Side-chain replacements in a minibinder for autophagy-related protein 8

This site on autophagy-related protein 8 posed a mixed chemical problem: its nonpolar side chains lay among lysines, arginines and a few acids, so a binder had to cover oily surface without stranding charges away from water. The effects described here, structures and outcomes alike, came from computer prediction and may not reflect real binding.

Target sequence: MKSAFKSEFPFEKRKAESERIVQKFHNRIPVICERGGKSDIPDIDKRKYLVPGDLTVGQFVYVIRKRIKLPAEKAIFIFVNDTLPPTAALMSSIYQHHKDKDGFLYVSYSSENTFGGAGPLLEK

Starting binder, 88 residues: SNDEEEERRKLPDDDEQETKILRMQFVAFQIILKAMKGGKVSRRDTFEIYEKLKYVLKYAKVSPETRQEVEDQIEKLKEILIELERNQ

This is the structural model for those sequences.
Amino acid sequence: MKSAFKSEFPFEKRKAESERIVQKFHNRIPVICERGGKSDIPDIDKRKYLVPGDLTVGQFVYVIRKRIKLPAEKAIFIFVNDTLPPTAALMSSIYQHHKDKDGFLYVSYSSENTFGGAGPLLEK
Amino acid sequence: SNDEEEERRKLPDDDEQETKILRMQFVAFQIILKAMKGGKVSRRDTFEIYEKLKYVLKYAKVSPETRQEVEDQIEKLKEILIELERNQ
Repeated sequence: MKSAFKSEFPFEKRKAESERIVQKFHNRIPVICERGGKSDIPDIDKRKYLVPGDLTVGQFVYVIRKRIKLPAEKAIFIFVNDTLPPTAALMSSIYQHHKDKDGFLYVSYSSENTFGGAGPLLEK
Repeated sequence: SNDEEEERRKLPDDDEQETKILRMQFVAFQIILKAMKGGKVSRRDTFEIYEKLKYVLKYAKVSPETRQEVEDQIEKLKEILIELERNQ
């Protein structure tokens, strides 16, 4: 497990925080976004986001592009549970199906389209 | 004190306007990128988002960083509209 947020905060504090967010902001989902692995893509200075549920995955990727100041010609990919979510999917749908037990949705970003650089298919 | 509680509660309201502007910027980004790659873009869609971003620049309260981004997008959209007129 490579989430810095999970390493820095115990489960009960993370769960209390996500519950506070969801209770206070009915139209927002709590997302933790962190750089995946060692890639040449810039690190992010803010990892906790309150994301409108009707934002698409593609629109959320644009948020991340702006935050890390990624040039338009550079590729970026996001991963949820080690898979690339559809760009047209709603973040609320992703949250419903993939939220962690602590109530946060964990997302990683990378310059490579394979999580960790070596997916199961590549090993064969 | 009590005023600090009121200031903290205002942060979520700022996100709503920022989200609307972000959606407009995303549409602009998609059009600009497509045009950069030599793809066909809709004149109507391009003009519509150009007008919306100009309205944002005139009337919305935005961070200096967002203002600069919107200004840059407006200029690129203007160049695209000029090019579309030349190719009619």

At the start, the binder's second helix laid Leu22, Gln25, Phe26 and Phe29 around target Tyr62, while its Arg23 reached target Asp54 and Gln59. From the fourth helix, Glu69 formed a salt bridge with target Lys66, and Gln73 hydrogen-bonded to target Tyr62. Every replacement below was made in the binder.

Benchmarked against the start, the design with tyrosines in place of Leu11 and Asp13 ranked higher for predicted binding. Neither original loop residue had held a steady contact. Tyr11 now hydrogen-bonded to target Glu17 and lay against target Ile21, Lys48, Tyr49 and Leu50, while Tyr13 met target Val63 and hydrogen-bonded to target Lys66. The rings probably helped by covering nonpolar surface, and both were carried forward in the running best.

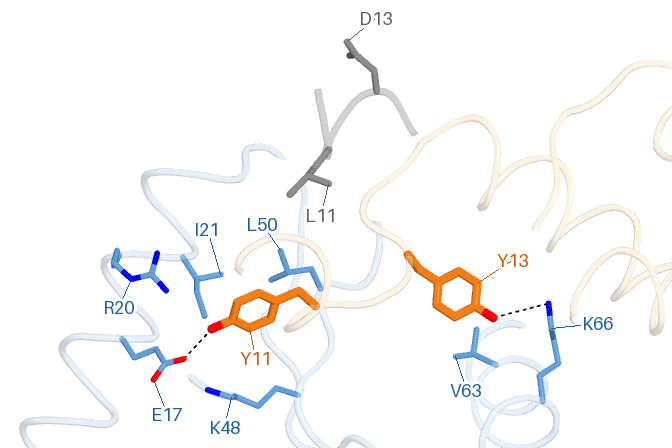
Tyrosines in place of Leu11 and Asp13 near target Glu17, Ile21 and Val63, with the old binder overlaid on the new pose, old side chains gray, new ones orange and target residues blue. Here and below, any dashes link polar atoms that lie close in one sampled model; the discussion ignores those that don't recur across predictions.

With aspartate in place of Leu22 and valine in place of Phe29, the predicted association deteriorated sharply. Leu22 had covered target Tyr62 and Val63, and Phe29 had covered target Tyr62, Arg65 and Ala72. The variant could not be placed reliably, so its contacts were unknown, though adding a charge and removing a ring plausibly spoiled this packing.

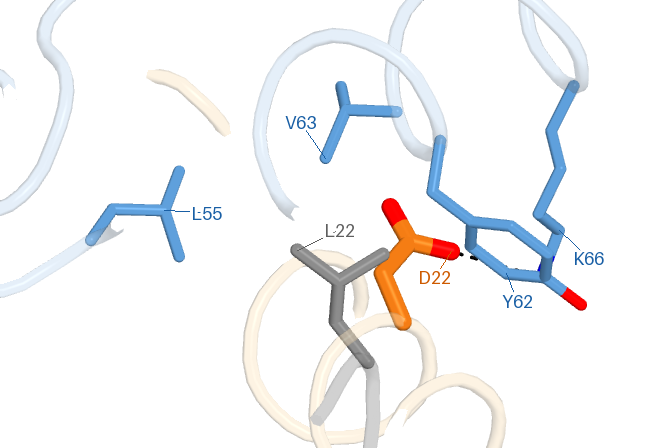
Aspartate in place of Leu22, with target Leu55, Tyr62, Val63 and Lys66.

Glycine in place of Gln25 and tryptophan in place of Thr66 were evaluated next, and the result was predicted to bind far more loosely than the running best. Glycine lost the glutamine's hydrogen bond to target Lys66 and only grazed target Tyr62. Tryptophan, on the fourth helix, leaned on both, but apparently did not compensate. Glycine may also have destabilized the second helix.

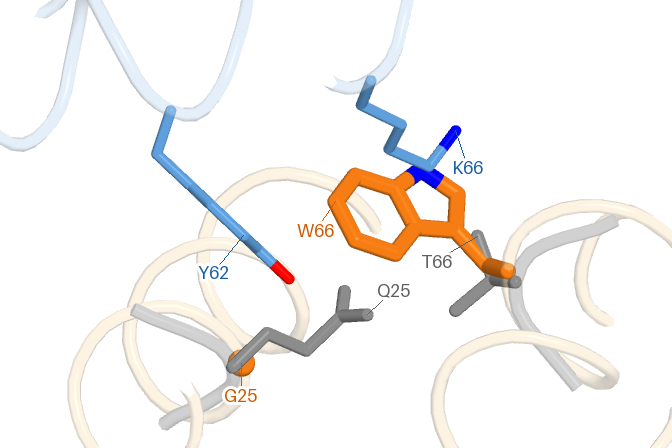
Glycine in place of Gln25 and tryptophan in place of Thr66, with target Tyr62 and Lys66.

Once tyrosine stood in place of Asp14, arginine in place of Gln25 and histidine in place of Phe29, predicted binding became weaker. Position 14 kept its backbone hydrogen bond to target Arg28. Arginine stayed against target Tyr62 but lost the bond to target Lys66, and histidine no longer reached target Arg65. Arginine cannot accept a hydrogen bond from lysine as glutamine can, which may have contributed.

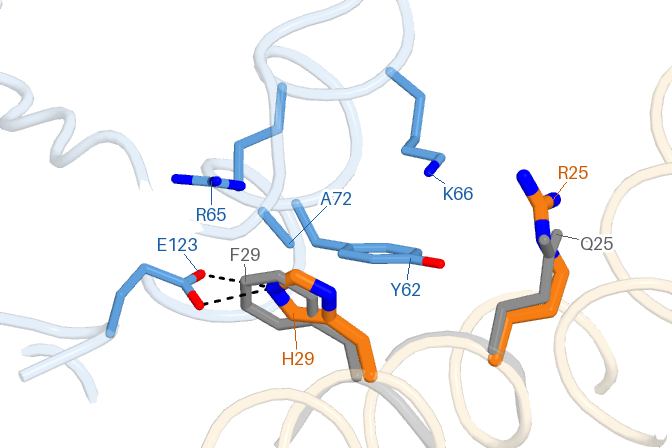
Histidine in place of Phe29 and arginine in place of Gln25, with target Tyr62, Arg65 and Lys66.

Compared with the running best, the design with valines in place of Pro12 and Leu33 ranked far higher for predicted binding. Proline had simply rested on target Tyr49. Val12 kept that contact, added target Lys46 and formed backbone-to-backbone hydrogen bonds with target Lys48 and Leu50. Proline lacks an amide hydrogen, so replacing it probably let the loop pair with the target's strand. Position 33 only brushed target Ala72 either way, although its share was not isolated. Both valines were carried forward.

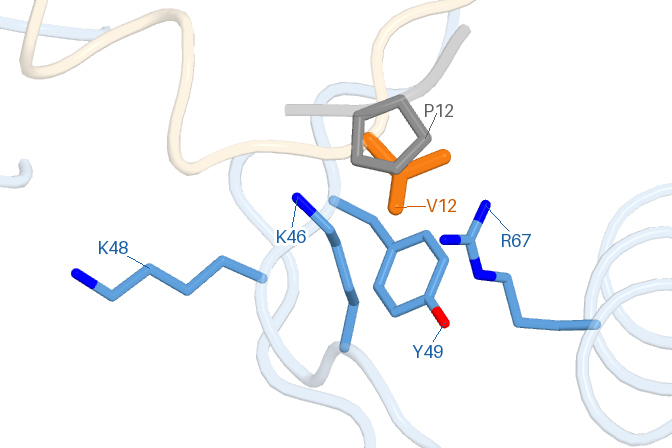
Valine in place of Pro12, with target Lys46, Lys48, Tyr49 and Arg67.

With alanine in place of Glu7, asparagine in place of Tyr59 and isoleucine in place of Val62, the modelled association improved. Glu7, on the first helix, had made a salt bridge with target Arg20 but sat near the like charge of target Glu17. Now the binder's Ala7 and Asp3 settled on target Phe25, and its Glu6 paired with target Lys24. Relief of repulsion may have helped, since binder positions 59 and 62 made no lasting contact. All three replacements joined the running best.

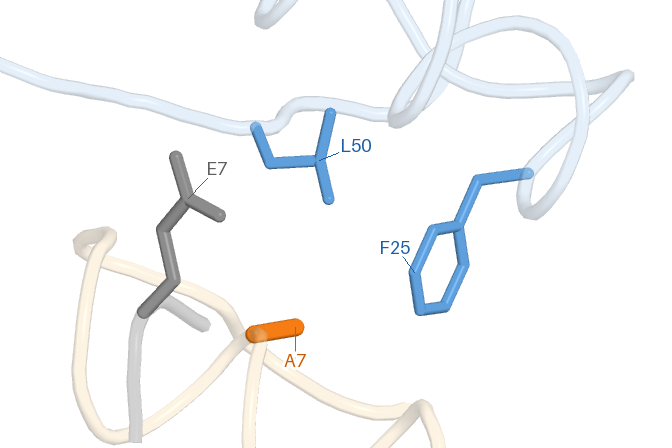
Alanine in place of Glu7, with target Phe25 and Leu50 and the old binder overlaid on the new pose.

Phenylalanine in place of Tyr13, tyrosine in place of Asp14 and lysine in place of Arg23 gave a design expected to bind about as tightly as the running best, which was retained. By this stage Tyr13 lay against target Phe25, Arg28 and Leu50, and phenylalanine did the same, suggesting that the hydroxyl was dispensable. Lysine preserved the salt bridge to target Asp54, though not the hydrogen bond to target Gln59, and Tyr14 added contact with target Val63.

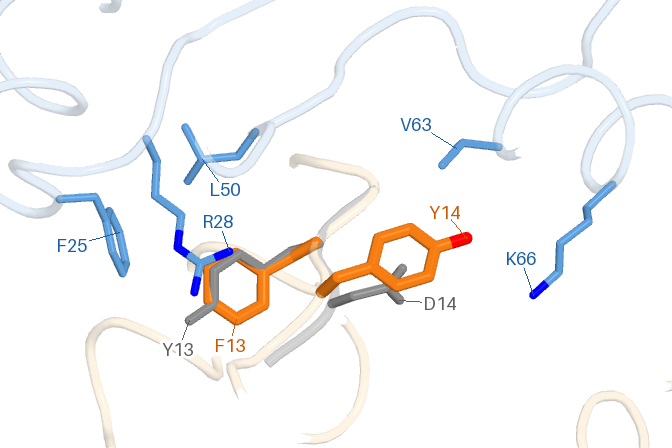
Phenylalanine in place of Tyr13 and tyrosine in place of Asp14, with target Phe25, Arg28, Leu50 and Val63.

Once phenylalanine was introduced in place of Val12 and tyrosine in place of Arg23, computed binding became much weaker. Phe12 kept the strand pairing but exchanged target Lys46 for target Val63. Tyr23 hydrogen-bonded to target Asp54 but could not supply a salt bridge. The lost charge, the added bulk in the loop, or both could have been responsible.

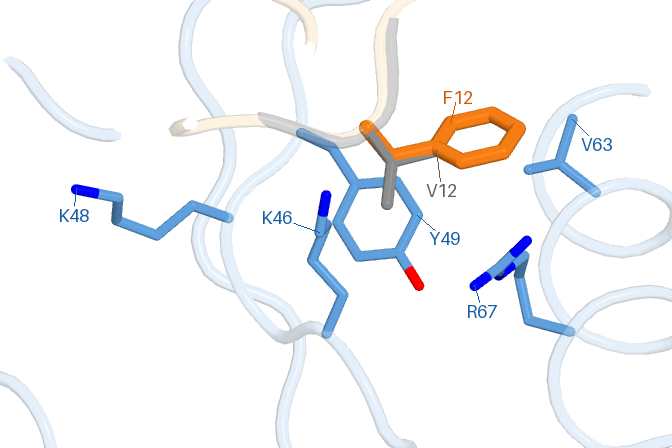
Phenylalanine in place of Val12, with target Lys46, Tyr49, Val63 and Arg67.

Against the running best, the design with alanine in place of Lys10, leucine in place of Asp14 and tyrosine in place of Phe26 ranked about equally for predicted binding and was not kept. Alanine removed a positive charge near target Arg20, leucine retained the backbone bond to target Arg28, and tyrosine covered target Gly58, Gln59 and Tyr62 as phenylalanine had. Either ring seemed to suit position 26.

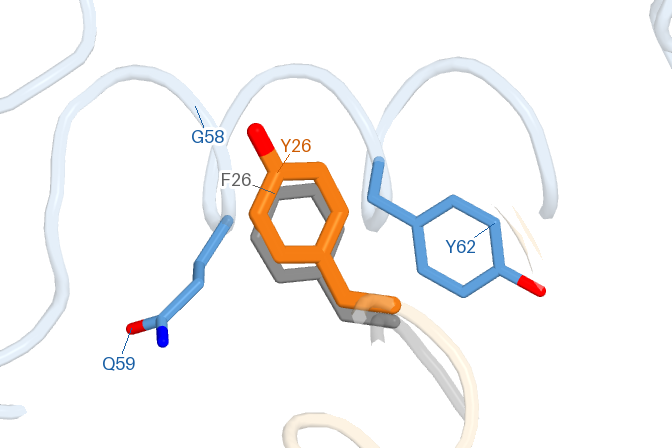
Tyrosine in place of Phe26, with target Gly58, Gln59 and Tyr62.

With glutamate in place of Asp3 and tyrosine in place of Lys10, the predicted association deteriorated. Tyr10 hydrogen-bonded to target Glu17 and nestled among target Ile21, Leu50 and Phe104, but the binder's Tyr11 lost its hold on target Glu17 and Ile21. The salt bridges to target Lys24 also disappeared. The new ring seemed to compete with its neighbour for a pocket already filled.

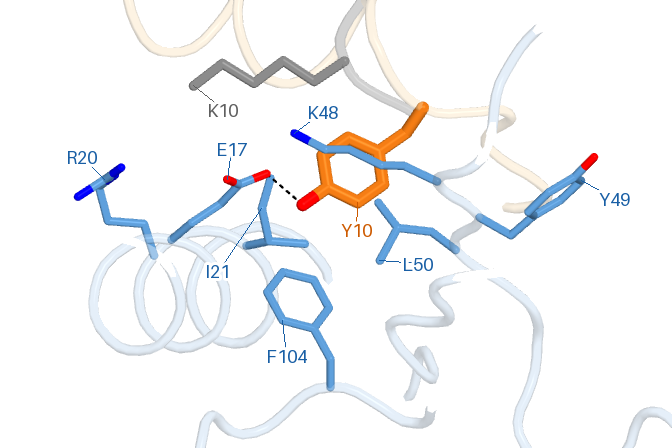
Tyrosine in place of Lys10, with target Glu17, Ile21, Leu50 and Phe104.

The next design carried valine in place of Arg23 and tyrosine in place of Gln73, and it was modelled as a far looser binder than the running best. Tyrosine maintained the hydrogen bond to target Tyr62. Valine, short and uncharged, gave up the salt bridge to target Asp54 and the hydrogen bond to target Gln59, making position 23 the likelier source of the decline.

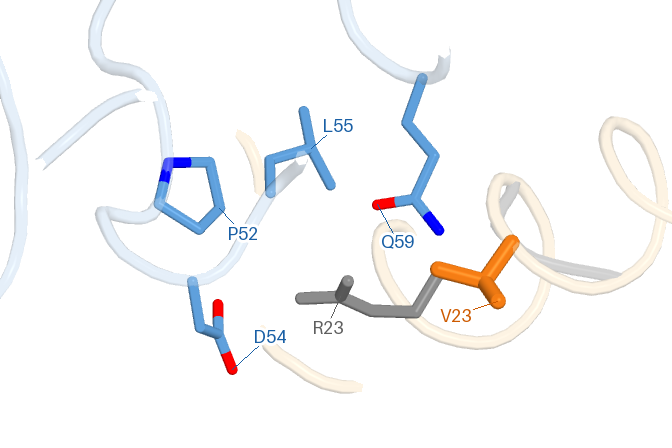
Valine in place of Arg23, with target Asp54, Leu55 and Gln59.

Once glycine stood in place of Glu6, leucine in place of Phe26 and aspartate in place of Glu69, expected binding became far weaker. Glycine dropped the salt bridge to target Lys24, leucine no longer covered target Gly58, and aspartate scarcely reached target Lys66. Any of these could have mattered, and the last illustrated that keeping a charge need not keep a salt bridge.

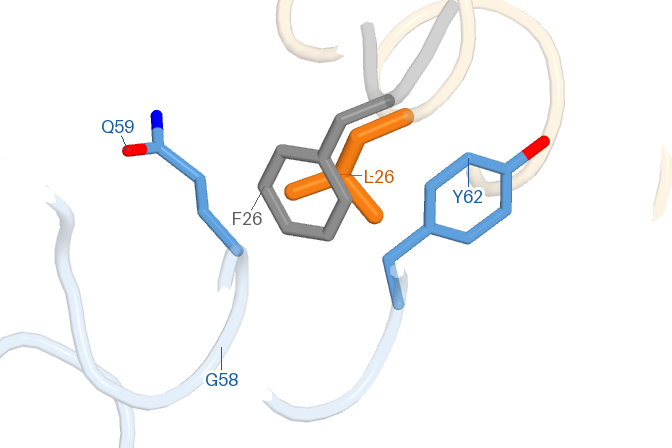
Leucine in place of Phe26, with target Gly58, Gln59 and Tyr62.

Benchmarked against the running best, the design with methionine in place of Glu4, threonine in place of Phe26 and glutamine in place of Glu65 ranked lower for predicted binding. Methionine gained packing against target Phe25, but threonine lost target Gly58. On the fourth helix, glutamine traded a salt bridge with target Lys69 for a hydrogen bond to the backbone of target Lys66. The losses apparently outweighed the gains.

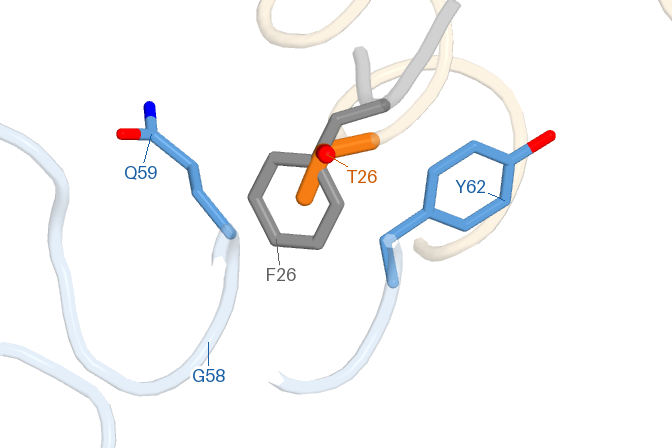
Threonine in place of Phe26, with target Gly58, Gln59 and Tyr62.

With leucine in place of Asp14 and glutamate in place of Gln17, the modelled association seemed to hold, and the running best was unchanged. Binder position 17, on the second helix, had no persistent contact before or after. Position 14 held target Arg28 through a backbone hydrogen bond, which probably explained its tolerance of very different side chains.

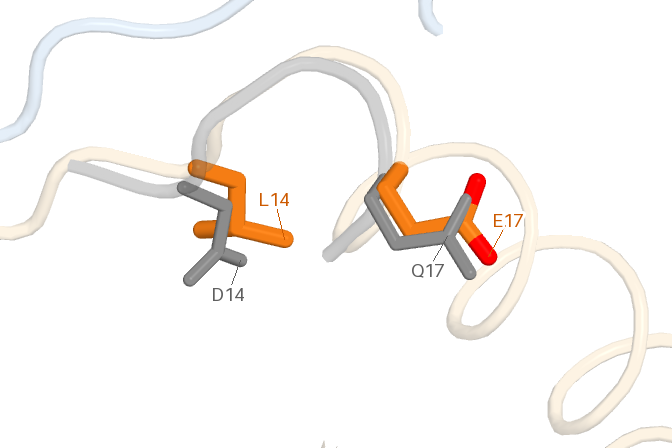
Leucine in place of Asp14 and glutamate in place of Gln17, with no target residue near enough to draw.

Glycine in place of Ala7 and tyrosine in place of Phe29 were evaluated together, giving a much looser predicted binder than the running best. Without alanine's methyl group, position 7 hardly met target Phe25, and binder Asp3 also slipped off that ring. Tyr29 kept the old packing and added a hydrogen bond to target Arg65. The contacts pointed toward a loosened first helix, though a cost from the hydroxyl could not be excluded.

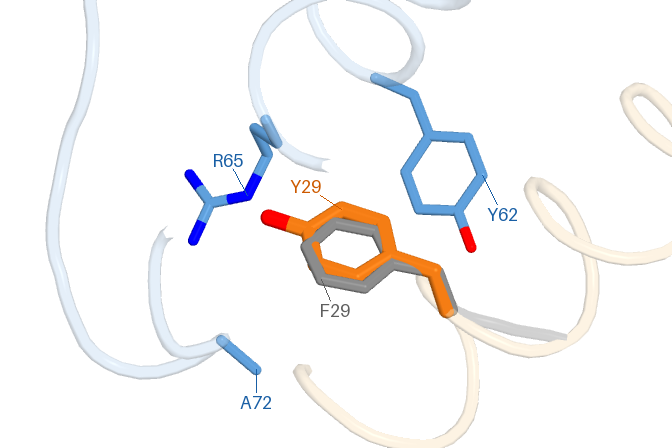
Tyrosine in place of Phe29, with target Tyr62, Arg65 and Ala72.

Once aspartate was introduced in place of Glu6, isoleucine in place of Val12 and histidine in place of Tyr13, computed binding became weaker. The shorter acid lost its salt bridge to target Lys24. Isoleucine reproduced valine's contacts, while histidine kept tyrosine's and added a hydrogen bond to target Arg28. The missing salt bridge or the smaller, more polar ring may have been the cause.

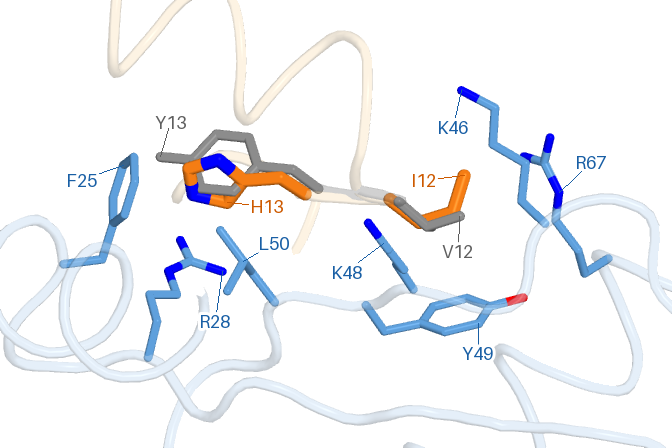
Isoleucine in place of Val12 and histidine in place of Tyr13, with target Phe25, Arg28, Tyr49 and Leu50.

Set against the running best, the design with glutamate in place of Asp15 and serine in place of Gln25 ranked far lower for predicted binding. Either acid at loop position 15 merely skimmed target Arg28. Serine hydrogen-bonded to target Tyr62 but lost target Lys66, and the first helix shed contacts with target Lys24 and Phe25. Glycine and arginine at position 25 had lost the same lysine bond, suggesting that glutamine's reach and amide mattered.

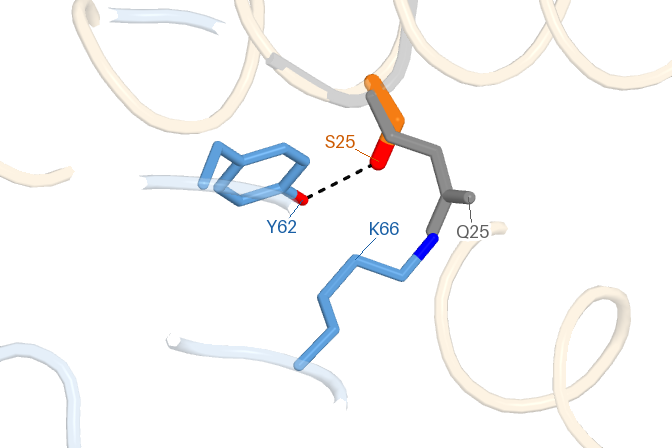
Serine in place of Gln25, with target Tyr62 and Lys66.

With glutamate in place of Asp3, phenylalanine in place of Tyr11 and leucine in place of Phe26, the predicted association worsened. Phe11 stayed in the pocket but had no hydroxyl to offer target Glu17. Glu3 lost the salt bridge to target Lys24, and leucine again missed target Gly58. Each replacement removed an interaction, so none could be singled out.

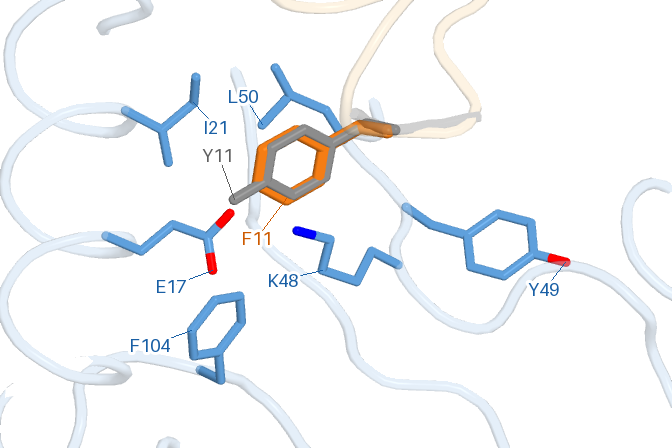
Phenylalanine in place of Tyr11, with target Glu17, Ile21, Leu50 and Phe104.

Isoleucine in place of Ala7 and glutamate in place of Leu22 produced a design expected to bind far more loosely than the running best. Isoleucine touched target Ile21 as well as target Phe25, while binder Glu6 lost its salt bridge. Glu22 paired with target Lys66 but abandoned target Tyr62 and Val63. As with aspartate earlier, an acid seemed a poor substitute for leucine on this nonpolar patch.

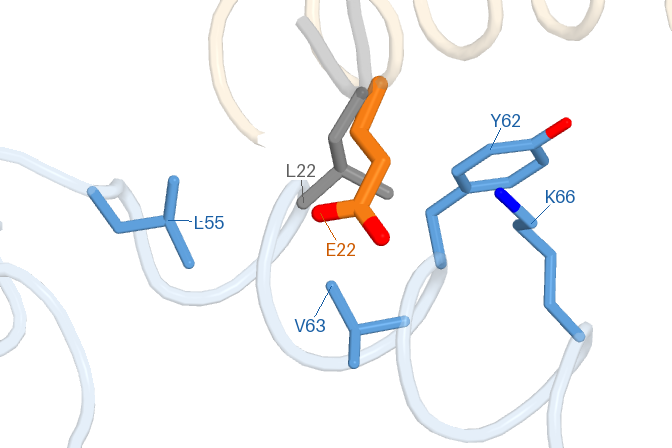
Glutamate in place of Leu22, with target Leu55, Tyr62, Val63 and Lys66.

The best design overall was the sixth, which carried Ala7, Tyr11, Val12, Tyr13, Val33, Asn59 and Ile62. It ranked far above the start for predicted binding, and its interface was modelled with confidence.

Final sequence: SNDEEEARRKYVYDDEQETKILRMQFVAFQIIVKAMKGGKVSRRDTFEIYEKLKYVLKNAKISPETRQEVEDQIEKLKEILIELERNQ

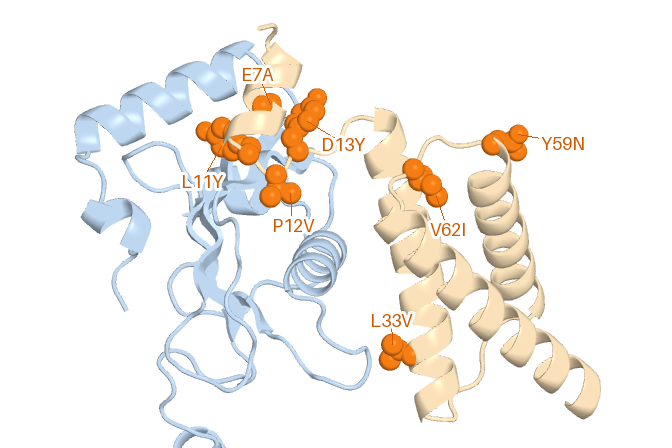
The whole final complex, with the target pale blue, the binder pale orange and side chains that differ from the start as orange spheres.

The predictions favored a binder that engaged both the target's strand and the helix bearing target Tyr62, although the replacements came in groups and preferences at single positions remained inferences. In the binder's loop, they favored tyrosine at 11 to fill the pocket beside target Glu17, a compact residue such as valine at 12 with its backbone free to pair, and tyrosine or phenylalanine at 13. Position 14 was permissive.

On the binder's second helix, they favored leucine at 22, a positive charge at 23 facing target Asp54, glutamine at 25 reaching target Lys66, phenylalanine or tyrosine at 26, and phenylalanine at 29. At the edges, they favored alanine at 7 against target Phe25, and acids of suitable length at 3, 6, 65 and 69 facing target lysines. They argued against proline at 12, acids at 22, an uncharged residue at 23, smaller side chains at 26, glycine in the contacting helices, and a second ring competing for the pocket held by binder Tyr11.